# Fitting a nanobody around a phenylalanine on a DUF433 protein

A phenylalanine sits at the end of a helix in our target, a DUF433 domain-containing protein from Acidobacteriota, with a glutamine on one side and a glutamate on the other. This greasy ring between polar neighbors is the landmark of the site our nanobody is aimed at. Every structure and binding outcome here comes from computer prediction, and none from a lab experiment.

Target: MQVRGKNSVRGDSMVNMETIDWSECPLVEVKPGVQSGSPVLRGTRMPVNAIVDNFDYGLSAAEIAEQFEIAPEQVKAILTYAKSHRLAHPAR

Starting nanobody: QVQLVESGGGLVQAEGSLRLSCLVSGDTGEIISWGWYRQAPGKQREFVARIHIYQPPKYADSVRGRFTISKDNSKKTLYLQMGSLQPEDTAVYYCRLRSGREYWGQGTQVTVSS

A model of the two together, with the target as the first chain:
């Protein structure tokens, strides 16, 4: 199974209304010049969208952690945040 | 079809230096992690150092400050510069690459005499 890298341009030129606001996630940062300003795991260049996209593609948290060699707890925390904050945004 | 070939091992005096090379051939796709492990006789294989596509380089505590990992993408080669070598560094050094699949080289012997 090929691992999806960097960020996925899912939806291509479309706006994804289910995008996740990472601003409240303590494990995530945005750094100038890193991944074109896309959110990354703090202290790394790891795009968090790659974690979410691979999960949506069908990989388990354990498979994602293995494929990217990142801590399983960080993967689980990112996926948990994504799940709750996709649901937390519609009321805005 | 993907192959990893280590070279640069040998016999060296304590406090000496060696540079290991790992040449990759074949189509790996996107390399996630590329690094070095070692195994001394009668011991488990242990992590030495690795480069990661998204994370800073990582080193085992026992080699930090003495070893430097680097790569040259145009030459498809990973390097391990080993300085201040000690007899405890004696081992077979293996190159490892992850790109979805995991690949291992055959190893190169490093022997550090006292």
């Amino acid at each position: 199974m090929q691992v999806r890298g960097k960020n996925s341009v899912r939806g291509d030129s479309m706006v994804n209304m289910e995008t996740i606001d990472w601003s409240e996630c303590p494990l995530v940062e945005v750094k100038p010049g890193v991944q074109s300003g896309s959110p990354v795991l703090r202290g790394t260049r790891m795009p968090v969208n790659a974690i979410v996209d691979n999960f949506d593609y069908g990989l388990s948290a354990a498979e994602i952690a293995e494929q990217f060699e990142i801590a399983p707890e960080q993967v689980k925390a990112i996926l948990t945040y994504a799940k709750s904050h996709r649901l937390a945004h519609p009321a805005r | 079809q993907v192959q990893l070939v280590e070279s640069g091992g040998g016999l060296v005096q304590a406090e000496g230096s060696l540079r290991l090379s790992c040449l990759v051939s074949g189509d790996t796709g996107e390399i996630i992690s590329w690094g070095w492990y070692r195994q001394a006789p009668g011991k488990q294989r242990e992590f030495v150092a690795r480069i990661h596509i998204y994370q800073p380089p990582k080193y085992a505590d026992s080699v930090r400050g003495r070893f430097t990992i680097s790569k040259d993408n145009s030459k498809k080669t990973l390097y391990l510069q080993m300085g201040s070598l000690q007899p405890e560094d004696t081992a077979v050094y293996y190159c490892r690459l992850r790109s979805g699949r995991e690949y291992w080289g055959q190893g190169t012997q490093v022997t550090v005499s006292s």

Numbering runs straight along each chain, without an antibody scheme. The landmark is the target's F68, between Q67 and E69. The nanobody meets the site with I32 and S33 from CDR1, H52, Y54 and Q55 from CDR2, and R96 and R98 from CDR3. Both arginines form salt bridges to the target's E69, and R98 also pairs with its E66.

Swaps are always in the nanobody. Each mutant is built on, and compared with, the best design so far, which we call the template.

## Y54L

Swapping Y to L at position 54 is predicted to be deleterious. In the template, Y54 rests against the target's R45, M46, P47 and F68, and its backbone hydrogen-bonds to that of R45. With leucine, the nanobody has no reliable placement. Leucine is hydrophobic but shorter and branched, so it probably cannot cover this patch as a flat ring does.

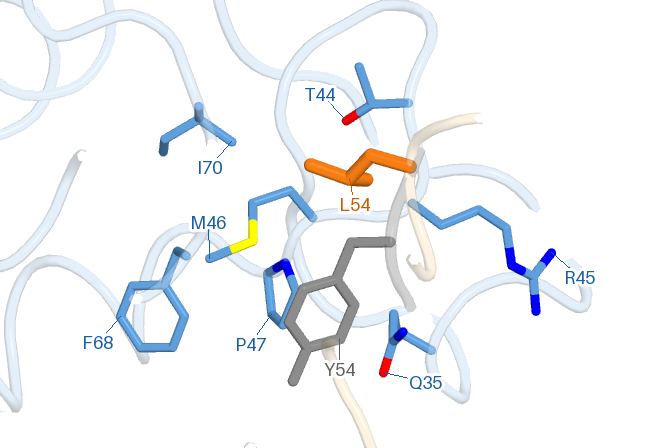
Y54L near the target's R45, M46, P47 and F68, with the old side chain in gray, the new one in orange and target residues in blue. Each close-up shows one of several predicted models, with close polar atoms joined by dashes; the description keeps to bonds found in a majority of the models.

## Q55G

The mutant with Q to G at position 55 comes out behind in the prediction. Q55 leans on the target's T44 and hydrogen-bonds to the backbone of E69. Glycine removes the side chain and makes the loop more flexible, and either change could explain why the docking becomes uncertain.

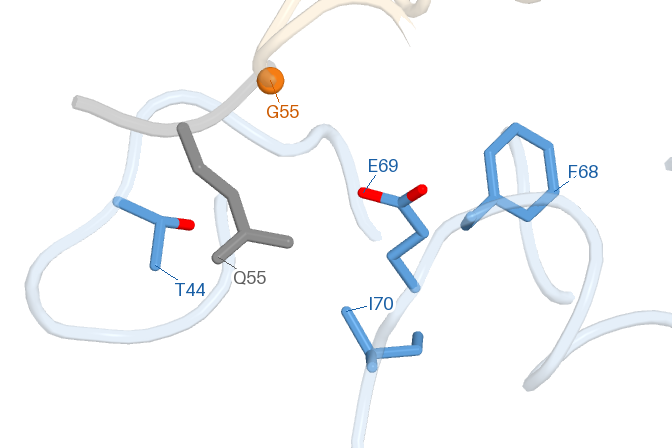
Q55G beside the target's T44, F68 and E69.

## H52M

Changing H to M at position 52 is predicted to destabilize the complex. H52 hydrogen-bonds to the backbone of the target's F68. Methionine has no side-chain donor to offer in its place, and no clear binding geometry emerges.

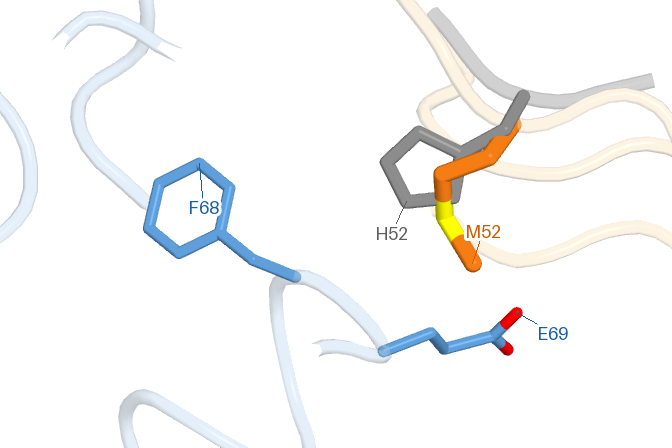
H52M, overlaid on the template's pose, near the target's F68 and E69.

## S33R and H52F

This mutant pairs S to R at position 33 with H to F at position 52, and the prediction puts it behind. S33 hydrogen-bonds to the target's E69. Arginine might suit that glutamate, but it is far longer, while phenylalanine keeps a ring at 52 without histidine's nitrogens. The mutant finds no dependable fit, and either swap could be responsible.

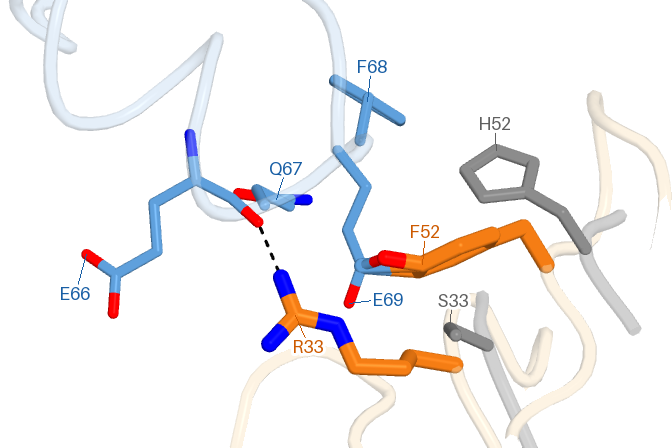
S33R and H52F with the target's E66, Q67, F68 and E69.

## H52N

H to N at position 52 is predicted to be deleterious. Asparagine can donate a hydrogen bond, yet the complex still loses its defined arrangement. Taken with methionine, this suggests that reaching the backbone of the target's F68 depends on histidine's shape as well as its polarity.

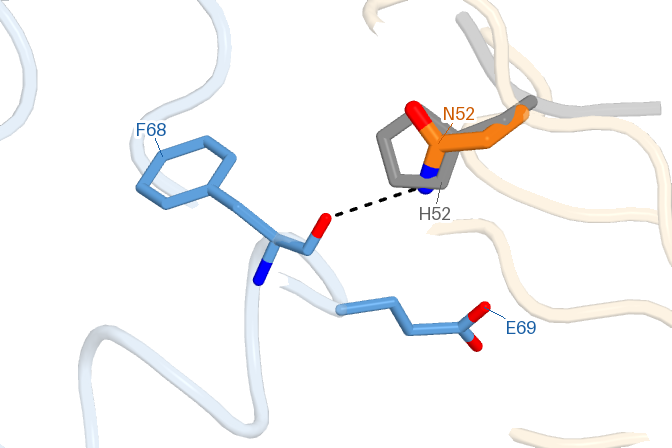
H52N next to the target's F68 and E69.

## I32Y and H52Y

Two tyrosines, I to Y at position 32 and H to Y at position 52, leave this mutant behind in the prediction. In the template, I32 touches the target's F68 and H52 bonds to its backbone. With both enlarged, the placement is unresolved. The earlier swaps make 52 a suspect, but this pair cannot tell us about 32 alone.

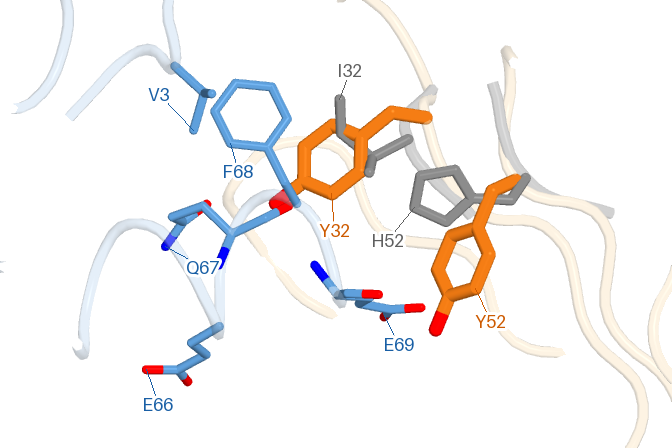
I32Y and H52Y, overlaid on the template's pose, around the target's Q67, F68 and E69.

## Y54W

Y to W at position 54 is predicted to be neutral, so the template keeps its tyrosine. Tryptophan covers the same target residues, R45, M46, P47 and F68, and retains the backbone hydrogen bond. Set beside leucine, it suggests that a broad aromatic face is what matters in this pose.

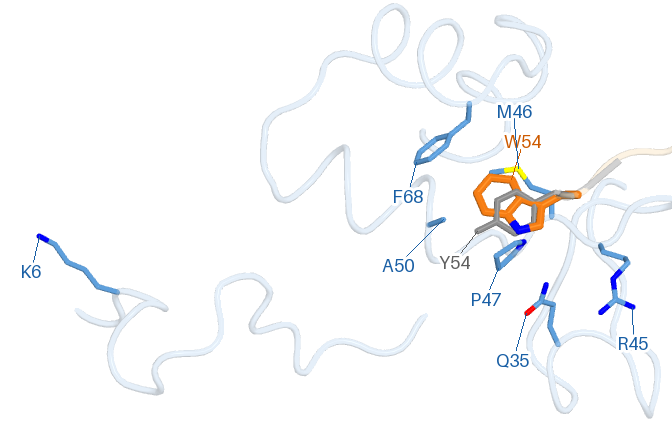
Y54W against the target's R45, M46, P47 and F68.

## Y54T and Q55T

Swapping Y to T at position 54 and Q to T at position 55 is predicted to destabilize the complex. Threonine is short, so it likely neither covers the target's M46 and P47 as Y54 does nor reaches the E69 backbone as Q55 does. The nanobody settles nowhere convincing.

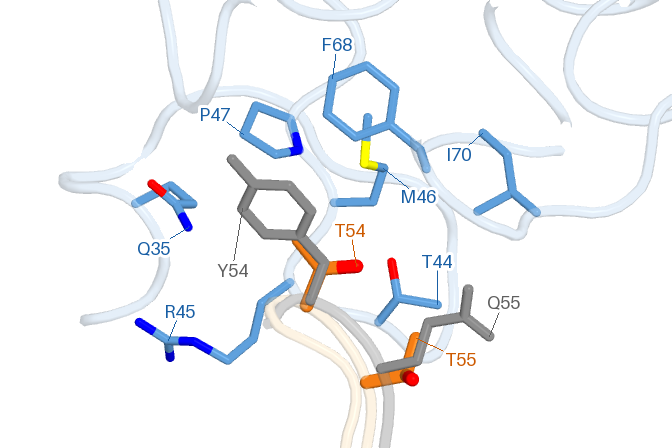
Y54T and Q55T, overlaid on the template's pose, by the target's T44, R45, M46, P47 and F68.

## Y54R, P56K and R96K

With Y to R at position 54, P to K at position 56 and R to K at position 96, the mutant comes out behind in the prediction. A positive charge replaces the ring beside the target's R45. P56, which only grazes the target's G43, gives up its rigidity, and the residue that bridges to E69 gets shorter. Any of these could account for the uncertain docking.

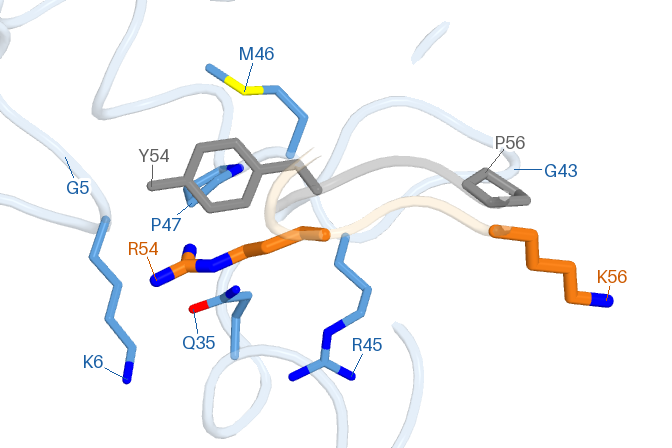
Y54R and P56K, overlaid on the template's pose, near the target's G43, R45, M46 and P47.

## I32Y, I53R and G100R

With I to Y at position 32, I to R at position 53 and G to R at position 100, the mutant comes out ahead in the prediction and becomes the template. Y32 lies against the target's Q67 as well as F68. Where G100 merely brushed Q67, R100 reaches along a target helix to hydrogen-bond with N54 and rest on Y57. Position 53 has no lasting contact before or after.

The nanobody also shifts. Its R50 gains a salt bridge to the target's E69, and H52 moves its hydrogen bond from the backbone of F68 to that of Q67. The S33 bond to E69 and the Y54 backbone bond to R45 disappear. The wider footprint plausibly helps, though no single swap can claim the gain.

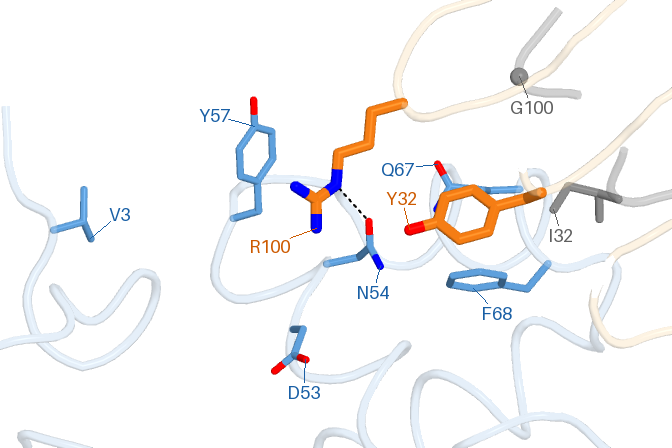
I32Y and G100R with the target's N54, Y57, Q67 and F68.

## Y54W and S99N

Combining Y to W at position 54 with S to N at position 99 is predicted to be strongly deleterious. In the shifted pose, Y54 sits on the target's Q35, M46, P47 and F68, while S99 just skims Q67. The mutant has no trustworthy placement. Tryptophan was tolerated earlier, so either the new pose suits it less or asparagine disturbs CDR3.

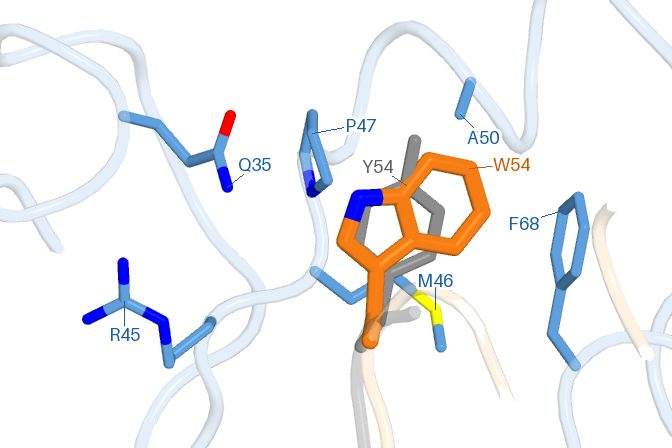
Y54W among the target's Q35, M46, P47 and F68.

## W34M

W to M at position 34 is predicted to stabilize the complex, and the template takes it on. Neither residue keeps a contact with the target, so the interface offers no explanation. A smaller, more flexible side chain may let CDR1 settle differently, but that is a guess.

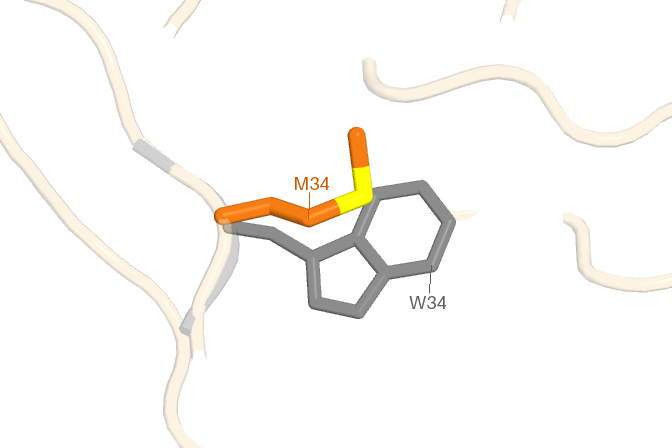
W34M, with the old nanobody overlaid on the new pose and no target residue close enough to draw.

## G29S and R101Y

The mutant carrying G to S at position 29 and R to Y at position 101 falls far behind in the prediction. Neither original residue holds on to the target, yet the complex becomes poorly defined. Lost contacts cannot explain this, though altered loop shapes might.

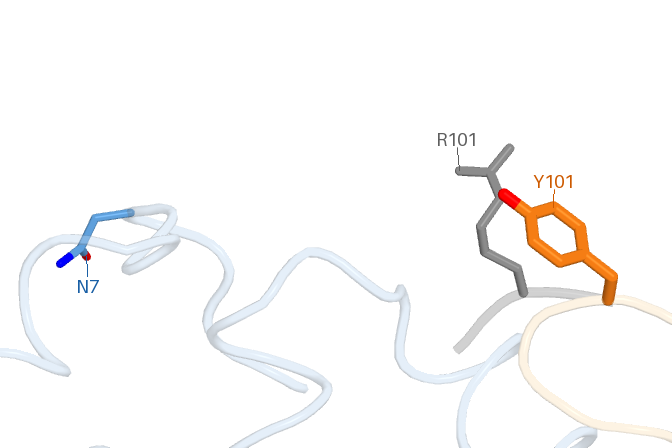
R101Y near the target's N7.

## S99G

S to G at position 99 is predicted to destabilize the complex. Both residues make only glancing contact with the target's Q67, but their neighbors change: the nanobody's R96 loses a salt bridge to E66, and R98 stops resting on Q67. Serine may help hold CDR3 in shape.

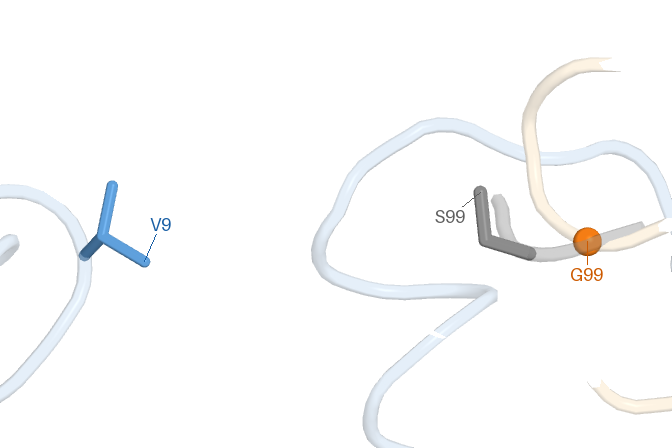
S99G near the target's V9.

## S99A

S to A at position 99 also comes out behind in the prediction. The faint touch on the target's Q67 remains, so the contacts give no reason. Glycine and alanine both lack serine's hydroxyl, which hints that this group supports the loop.

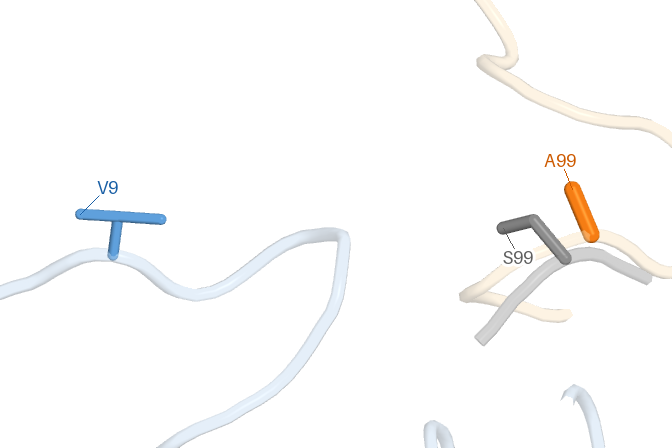
S99A near the target's V9.

## P57I and R98W

Together, P to I at position 57 and R to W at position 98 are predicted to be beneficial, and both enter the template. R98 had a salt bridge to the target's E66 and a hydrogen bond to Q67. W98 instead spreads across L59, Q67 and F68, and R96 picks up a hydrogen bond to Q67. Meanwhile Y32 leaves Q67, and R50 and H52 sit less snugly on E69.

Covering the target's leucine and phenylalanine with a large ring may be worth more than an exposed salt bridge. Position 57 stays clear of the target, but losing its proline could contribute too.

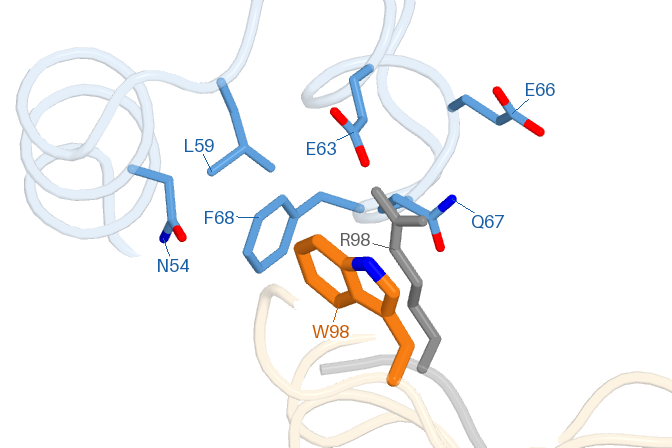
R98W with the target's L59, E66, Q67 and F68.

## Y32L and W98R

Y to L at position 32, with W to R at position 98, is predicted to destabilize the complex severely. Both swaps take an aromatic ring away from the target's F68, and the second also gives up tryptophan's contact with L59. No credible docking remains. Earlier templates managed with R98, so the reversal alone may not explain so large a drop.

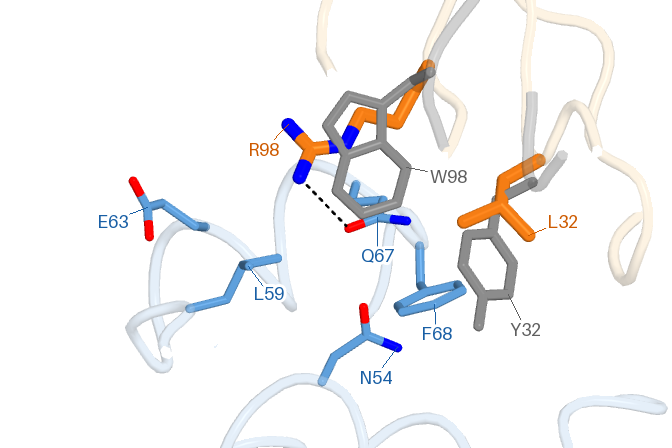
Y32L and W98R around the target's L59, Q67 and F68.

## Y54M and R100Y

Y to M at position 54 plus R to Y at position 100 lands far behind in the prediction, with no settled pose. Methionine removes the ring from the target's Q35, M46, P47 and F68. Tyrosine at 100 lacks the charge and flexible reach of the arginine that spans the target's N54 and Y57. We cannot tell which loss costs more.

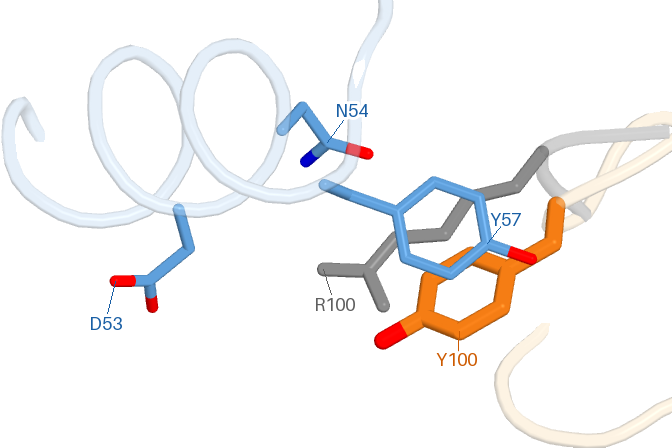
R100Y, overlaid on the template's pose, by the target's D53, N54 and Y57.

## K58S

K to S at position 58 is predicted to be strongly deleterious. Both residues are only at the fringe of the target's E69, so direct contacts do not account for it. Lysine's positive charge may attract this acidic patch from a distance.

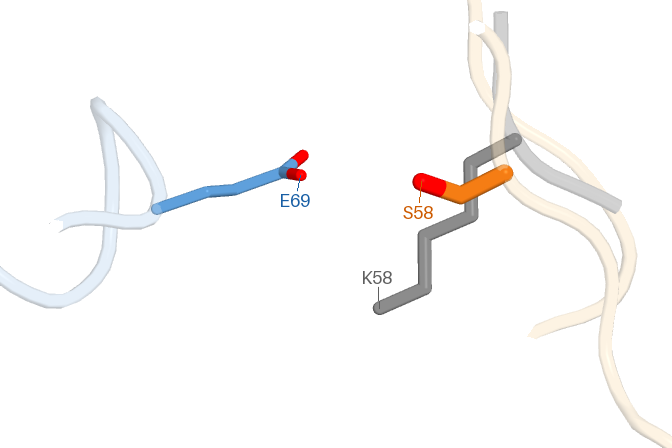
K58S near the target's E69.

## What this target wants

The best design is the template carrying I32Y, W34M, I53R, P57I, R98W and G100R. It comes out far ahead of the starting nanobody in the prediction, and its interface is modelled with confidence.

Final nanobody: QVQLVESGGGLVQAEGSLRLSCLVSGDTGEIYSMGWYRQAPGKQREFVARIHRYQPIKYADSVRGRFTISKDNSKKTLYLQMGSLQPEDTAVYYCRLWSRREYWGQGTQVTVSS

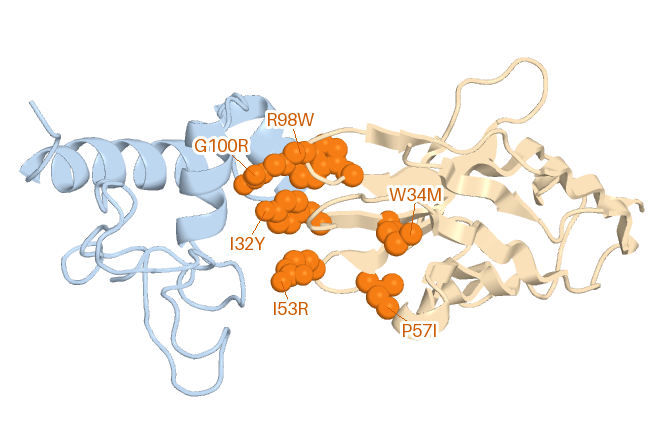
The final complex, with the target in pale blue, the nanobody in pale orange and the side chains that differ from the start as orange spheres.

The predictions favor aromatic rings around the target's F68. The nanobody's Y32 rests on it, Y54 links it to Q35, M46 and P47, and W98 links it to L59 and Q67. Histidine is favored at 52, where it touches F68 and hydrogen-bonds to the Q67 backbone, as is glutamine at 55, which bonds to the backbone of F68 and E69.

Arginines supply the other polar contacts: R50 pairs with the target's E69, R96 bonds to Q67, and R100 reaches N54 and Y57. The residues at 32, 98 and 100 arrived alongside other swaps, so their separate contributions remain uncertain.

The predictions argue against replacing H52, removing the ring at 54 or shortening Q55. They also favor M34, K58 and S99, which have little or no contact with the target, so a residue outside the main interface is not necessarily free to change.